Interviewer: The target is a PH domain-containing protein from Sulfolobaceae: MSELKSILWKIIDNEAPLVDSDIVMYHVKEGILTEEDVKKWREALRLLREAYYDSYKNEKLAIEKSLKALEIVNSIVPKKPMPPEMKIRFEDLKKNIELIAKLNK

The starting nanobody, numbered sequentially, is: QVQLVESGGGLVQPGGSLRLSCAASGFTFDDYDMNWVRQPPGKGLEWVSAIWGGEDKTYYADSVEGRFTIIRDNDKKMVYLQMTSLKTEDTAVYYCARVMFGGGGGSPPPFNPEGQGTQVTVSS

Predicted structure:
Amino acid sequence: MSELKSILWKIIDNEAPLVDSDIVMYHVKEGILTEEDVKKWREALRLLREAYYDSYKNEKLAIEKSLKALEIVNSIVPKKPMPPEMKIRFEDLKKNIELIAKLNK
Amino acid sequence: QVQLVESGGGLVQPGGSLRLSCAASGFTFDDYDMNWVRQPPGKGLEWVSAIWGGEDKTYYADSVEGRFTIIRDNDKKMVYLQMTSLKTEDTAVYYCARVMFGGGGGSPPPFNPEGQGTQVTVSS
């Protein structure tokens, strides 16, 4: 598996926050993220899932979508501090997407 | 128990058509992206096509784009590969494979076959 495909799989499978269930619960209960932030996060995850399949066909397009996903994630500013474990996962997500930028030489 | 059963292969001339089928059972079919992969004689597995679990979003390898169409039927738990304009280079054992994103803790999928596959032979 190419380096690009491995990074994308790691992001989607292990590094993405539990956006489909846990973020909705945190949004309602804790006020950490807004509904718009969750929508942004879901769109970033969708772009990364597209990029994974694009990486089998067109690596430039896969990198392009991953960089767009990074822009979206960087635009999410929590209203309250994230729990420490979630903060680490969020920063790891950004770090791994940034590794993809290095592949774009 | 997870089962993926491929069928519909056969011997066909160049320019011909075939439709492959994949019957799925033993898992929540709708939650998985489904893929076709193939193994040409004496070579490793190569990815052919994918379809998303929740949407009609499809992806194709450059070598098959415009000639192959992936289709899913969630009610019947079936995936199909409609192949047209077949070439000798399409000769391979074809497998369907499932992928679930966000499952956690798994190895990256190199698209490990779970069925026996179906042989497609394109020959004059």

Designer: All structures and binding outcomes here are computed predictions, and none has been measured.

Interviewer: The first trial puts M100N and S107G into the binder's CDR3 loop. M100 has no steady target contact, and S107 grazes target W9. Is this a better binder than the start?

Designer: No, they're predicted to be on par, so the start remains the running best. N100 finds no steady partner. The G107 backbone hydrogen-bonds to target D13, while binder D62 loses contact with target K57, and these changes may cancel.

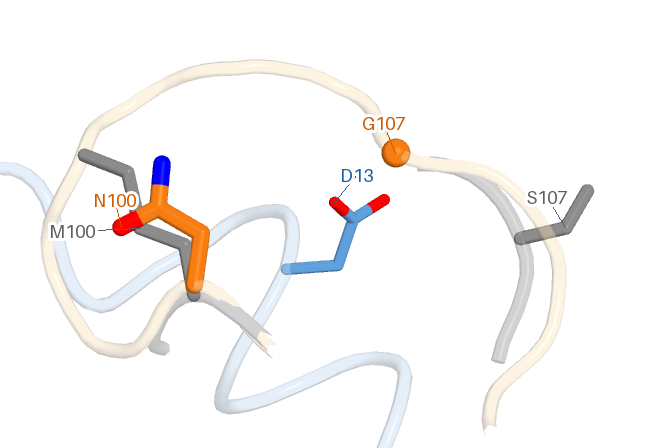
S107G and M100N near target D13, with the old binder laid onto the new pose, old side chains gray, new ones orange and target residues blue. These views use one predicted model apiece and draw its polar contacts as dashes; the text follows the consensus of the predictions, so the two can differ.

Interviewer: Next come D33N and E55Y. In CDR1, D33 forms a salt bridge with target R49 and both hydrogen-bonds to and rests against target Y53. In CDR2, E55 pairs with target R46. Does this variant at least match the running best?

Designer: No, it's predicted to fall far short, with no reliable pose. Removing two acids that face arginines probably costs charge complementarity, though I can't separate their effects.

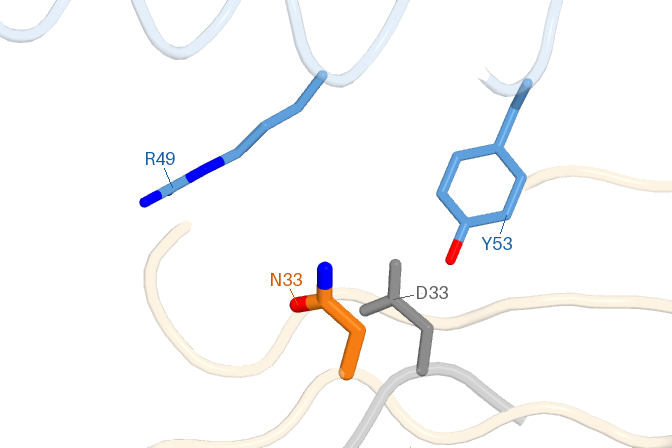
D33N with target R49 and Y53.

Interviewer: Suppose W52I were present in CDR2, where the tryptophan lies against target R46, R49, E50 and Y53. Would the binder be poorer?

Designer: Yes, poorer in the prediction, and its placement becomes uncertain. Isoleucine probably can't cover that stretch of helix as the broad ring does.

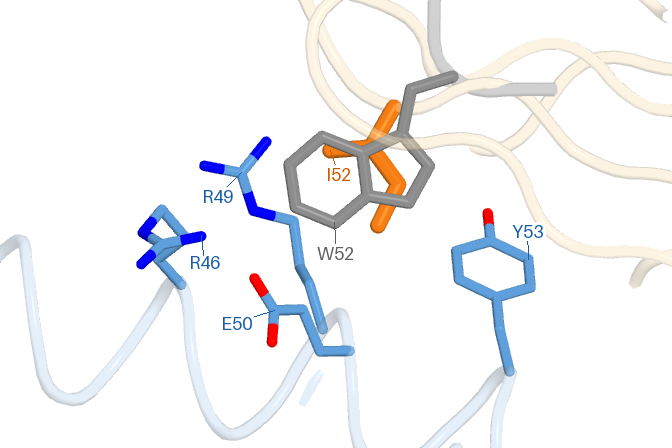
W52I with target R46, R49, E50 and Y53.

Interviewer: Say we introduce Y59K and M100I. Binder Y59 leans on target Y53, and M100 has no regular partner. Gain, loss or no real change?

Designer: No real change is predicted. K59 keeps the Y53 contact and forms a salt bridge with target D54, but sits near the like charge of target K65. I100 skims target W9 and D13. Binder E55 and G106 lose their bonds to target R46 and D13, perhaps offsetting the new bridge.

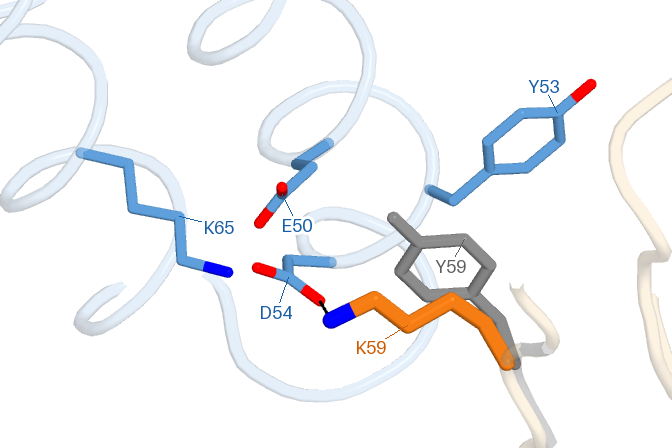
Y59K with target E50, Y53, D54 and K65.

Interviewer: Now M100N comes with F111L, which replaces a CDR3 ring resting on target Y56. Is this version better?

Designer: Yes, it's predicted to bind better, and both substitutions carry forward. N100 lightly touches target I12, D13 and P17, and L111 only brushes Y56. Binder V99 gains contact with target Y52 and S107 hydrogen-bonds to target D13, although binder D62 leaves target K57. The loop may settle more comfortably, but neither substitution can take sole credit.

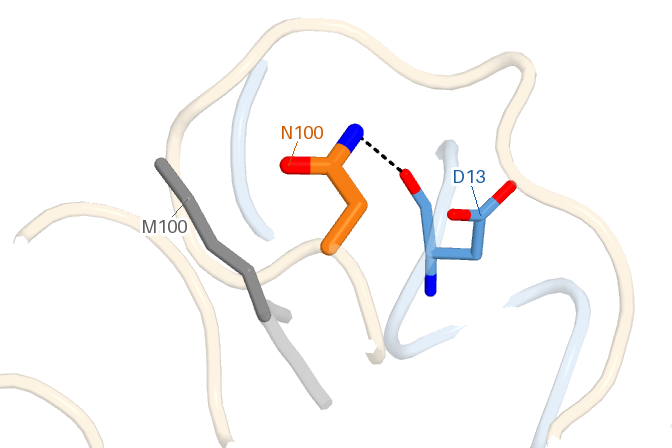
M100N with target D13.

Interviewer: Take K57R and P109K. Binder K57, in CDR2, lies against target E50 in a salt bridge, and P109, in CDR3, sits on target W9. Does the pair hold level with the running best?

Designer: No, its computed binding falls short. R57 keeps the E50 bridge, though near positive target R46, while K109 hardly reaches W9. Losing proline's packing and rigidity is a plausible cause.

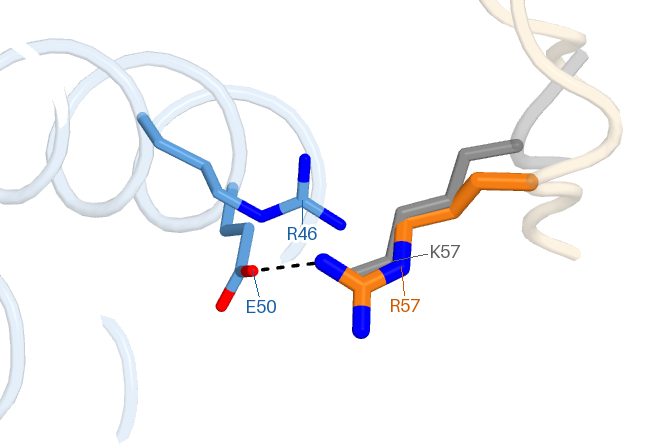
K57R with target R46 and E50.

Interviewer: Suppose we had W52F and N100D. W52 covers its four target helix residues, and N100 grazes target I12, D13 and P17. Would binding suffer?

Designer: Yes, it's predicted to be far poorer, with no dependable pose. The smaller ring could be responsible, or an acid near D13, or both.

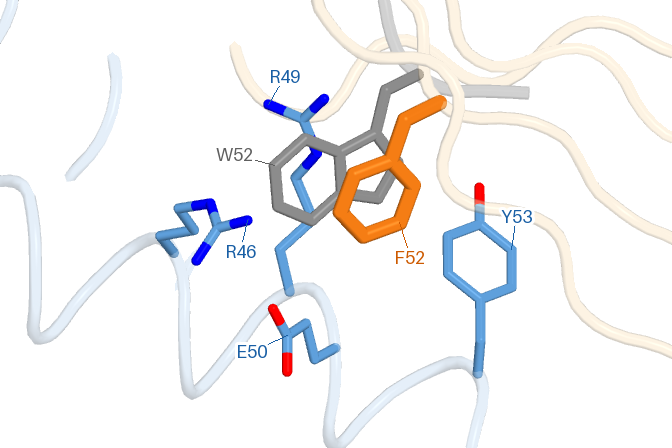
W52F with target R46, R49, E50 and Y53.

Interviewer: Say N100G alone removes that lightly touching side chain. Gain, loss or neither?

Designer: Neither, by the prediction, so N100 stays. G100 skims target W9 and D13, and binder F101 gains contact with W9. Target D13 trades its hydrogen bond with binder S107 for one with the G102 backbone, which looks like an even exchange.

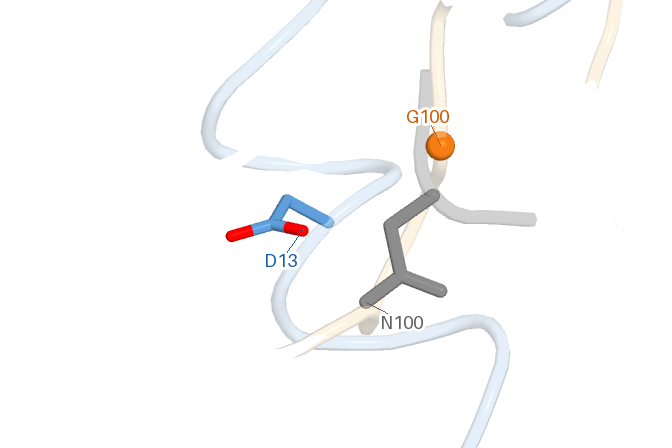
N100G with target D13.

Interviewer: What about K57R by itself, replacing the lysine paired with target E50? Is that a better binder?

Designer: No, they're modelled as on par, and it isn't kept. Arginine preserves the bridge, with the positive charges of target R46 and K65 nearby. That points to P109K as the likely trouble in the earlier pair.

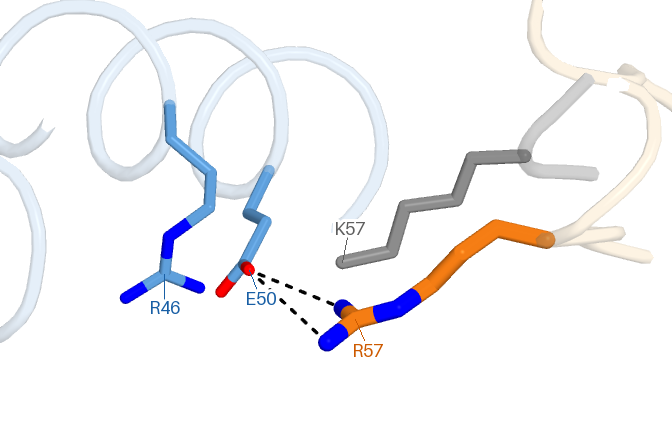
K57R with target R46 and E50.

Interviewer: Then combine K57R, opposite target E50, with N100D, beside target I12, D13 and P17. Is that at least as good as the running best?

Designer: No, it's predicted to fall far below it, and no trustworthy pose emerges. Since K57R alone is neutral, N100D is implicated, probably through repulsion from D13.

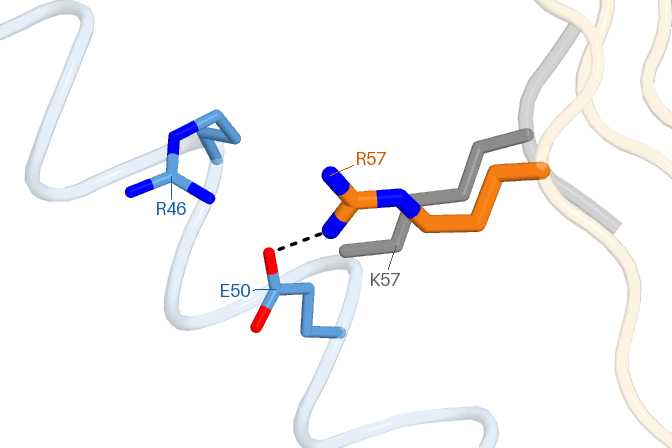
K57R with target R46 and E50.

Interviewer: Suppose K57R came with G102R instead. The lysine bridges to target E50, and G102, in CDR3, just reaches target P17. Would the binder be poorer?

Designer: No, it's predicted to be better, and this becomes the running best. R57 keeps the bridge, R102 brushes target A16, L18 and V19, and binder V99 loses target Y52. G102R seems to make the difference, given the neutral result for K57R alone, but such light contacts don't explain the gain well.

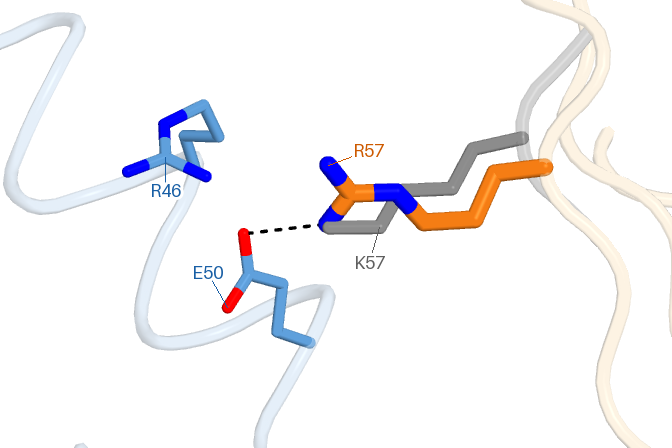
K57R with target R46 and E50.

Interviewer: Say we make W52F alone, shrinking the ring that spans target R46, R49, E50 and Y53. Which way does binding go?

Designer: Toward a large predicted loss. Phenylalanine keeps three of those partners but misses R46. The salt bridge from binder D62 to target K57 also goes, as does the contact of N100 with target D13. Tryptophan's full breadth appears to matter.

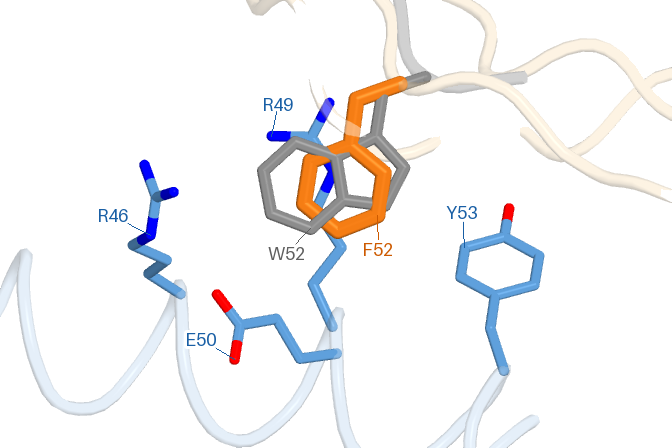
W52F with target R46, R49, E50 and Y53.

Interviewer: A50L changes a small residue at the start of CDR2 that sits against target Y53. Does it beat the running best?

Designer: No, it's expected to bind far more poorly, and it can't be placed with confidence. Binder D33, W52 and Y59 already surround that tyrosine, so leucine probably has no room.

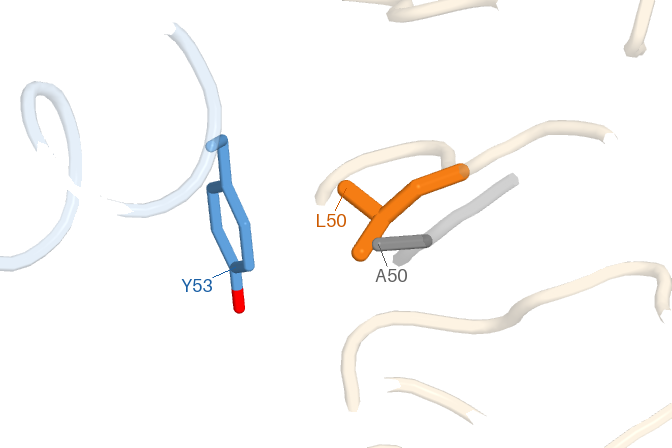
A50L with target Y53.

Interviewer: Next are R57K and N100D. R57 bridges to target E50, and N100 now rests against target D13. Does this variant measure up to the running best?

Designer: No, the prediction puts it lower. Lysine retains the bridge, but D100 leaves D13 and only grazes target W9, and binder S107 loses its hydrogen bond to D13. Again, two acids seem to be avoiding each other.

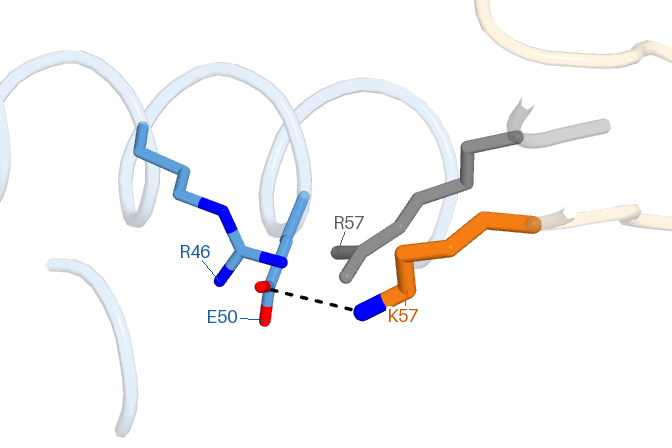
R57K with target R46 and E50.

Interviewer: Suppose N100G were made in this background, removing the side chain that lies on target D13. Would binding weaken?

Designer: Yes, in the prediction it does. The G100 backbone hydrogen-bonds to target W9, and binder V99 and F101 gain packing, but S107 loses its bond to D13 and binder P110 comes off W9. The contacts don't clearly explain why glycine costs more here than before.

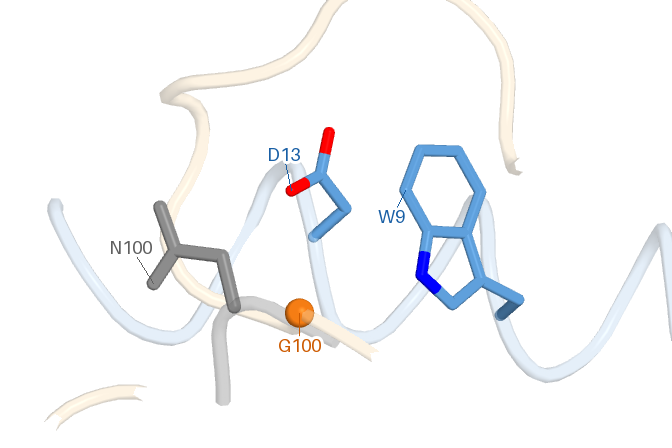
N100G with target W9 and D13.

Interviewer: Say we put in W52D and V99N. W52 spans target R46, R49, E50 and Y53, and V99, in CDR3, touches target W9. Gain, loss or no change?

Designer: A large computed loss, without a credible pose. Both substitutions swap nonpolar packing surface for small polar groups, so either could be to blame.

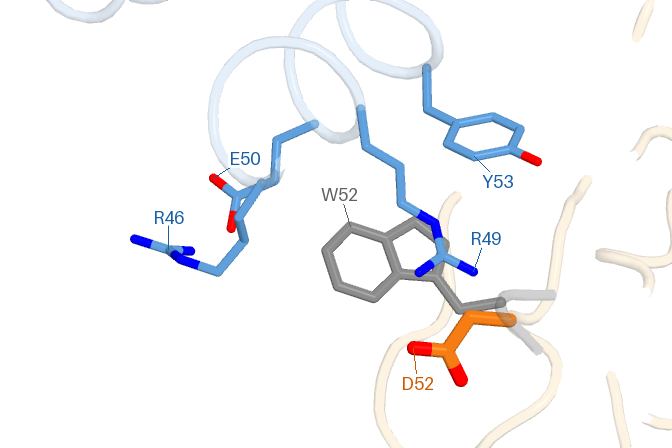
W52D with target R46, R49, E50 and Y53.

Interviewer: Consider G53W and Y59L in CDR2. The G53 backbone hydrogen-bonds to target R49, and Y59 lies against target Y53. Is this the better binder?

Designer: No, it's predicted to be far poorer, with its pose unresolved. Tryptophan may crowd the loop, and leucine may fit Y53 less well than a ring does, but the trial doesn't distinguish them.

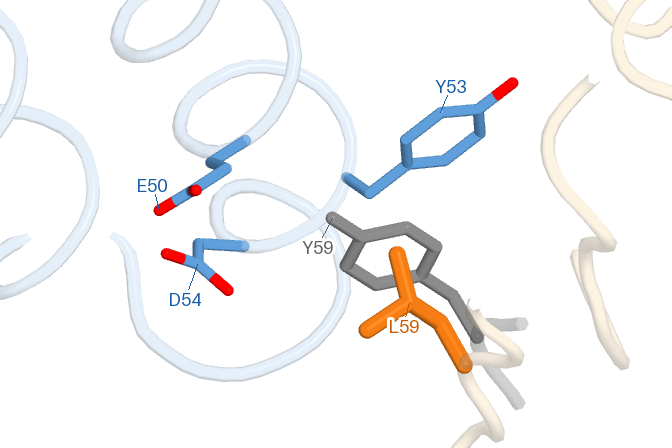
Y59L with target E50, Y53 and D54.

Interviewer: Now N100G is paired with N112D. N100 contacts target D13, while N112, late in CDR3, has no steady partner. Does this reach the standard of the running best?

Designer: Yes, it matches it in predicted binding, though it isn't adopted. G100 makes backbone hydrogen bonds with D13, binder V99 regains target Y52, and D112 still has no steady contact. Any compensation from N112D is presumably indirect.

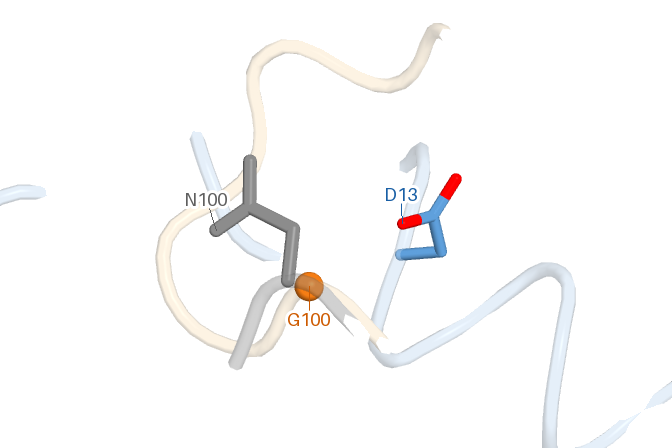
N100G with target D13.

Interviewer: Suppose N100P replaced that same asparagine against target D13. Would it be a poorer binder?

Designer: No, a better one by the prediction, and it's kept. P100 nestles against target W9 and A16. Binder R102 settles onto target V19, G103 makes a backbone-to-backbone hydrogen bond with A16, and the G106 backbone bonds to D13, while S107 loses a hydrogen bond there. Proline probably adds nonpolar contact and steadies this glycine-rich loop.

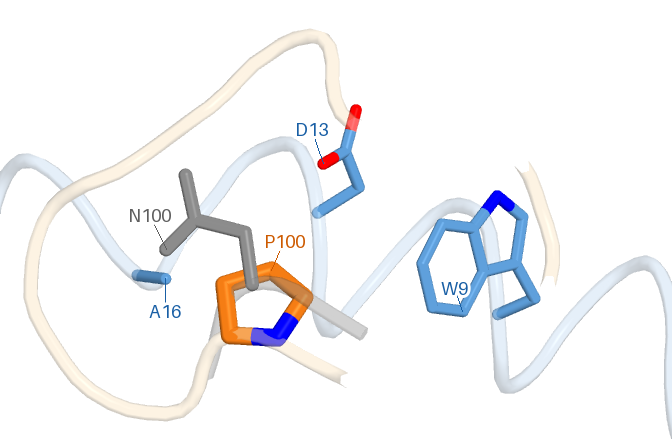
N100P with target W9, D13 and A16.

Interviewer: Which design is best overall?

Designer: That one, which differs from the start by K57R, M100P, G102R and F111L. It's predicted to bind far better than the start, with a confidently modelled interface: QVQLVESGGGLVQPGGSLRLSCAASGFTFDDYDMNWVRQPPGKGLEWVSAIWGGEDRTYYADSVEGRFTIIRDNDKKMVYLQMTSLKTEDTAVYYCARVPFRGGGGSPPPLNPEGQGTQVTVSS

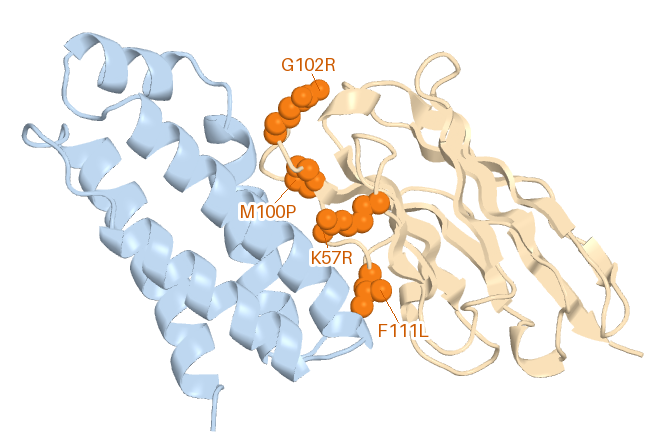
The final complex, with the target pale blue, the binder pale orange and the side chains that differ from the start as orange spheres.

Interviewer: So what does this target want from a binder?

Designer: Along the target helix from R46 to K57, the predictions favor tryptophan at binder position 52 and a small residue at 50, with binder D33 and Y59 completing the surround of target Y53. Charges are complementary there: binder D33 faces target R49, binder D62 and E65 face target K57, and either lysine or arginine at binder 57 serves target E50.

Around target W9, D13 and A16, they favor compact nonpolar packing from binder V99, P100, P109 and P110, plus backbone hydrogen bonds from CDR3. Arginine at binder 102 appears helpful, while leucine at 111 is supported only as part of a pair. They argue against shrinking W52, enlarging A50, removing the acids at 33 and 55 together, putting lysine at 109, or placing aspartate at 100 beside target D13.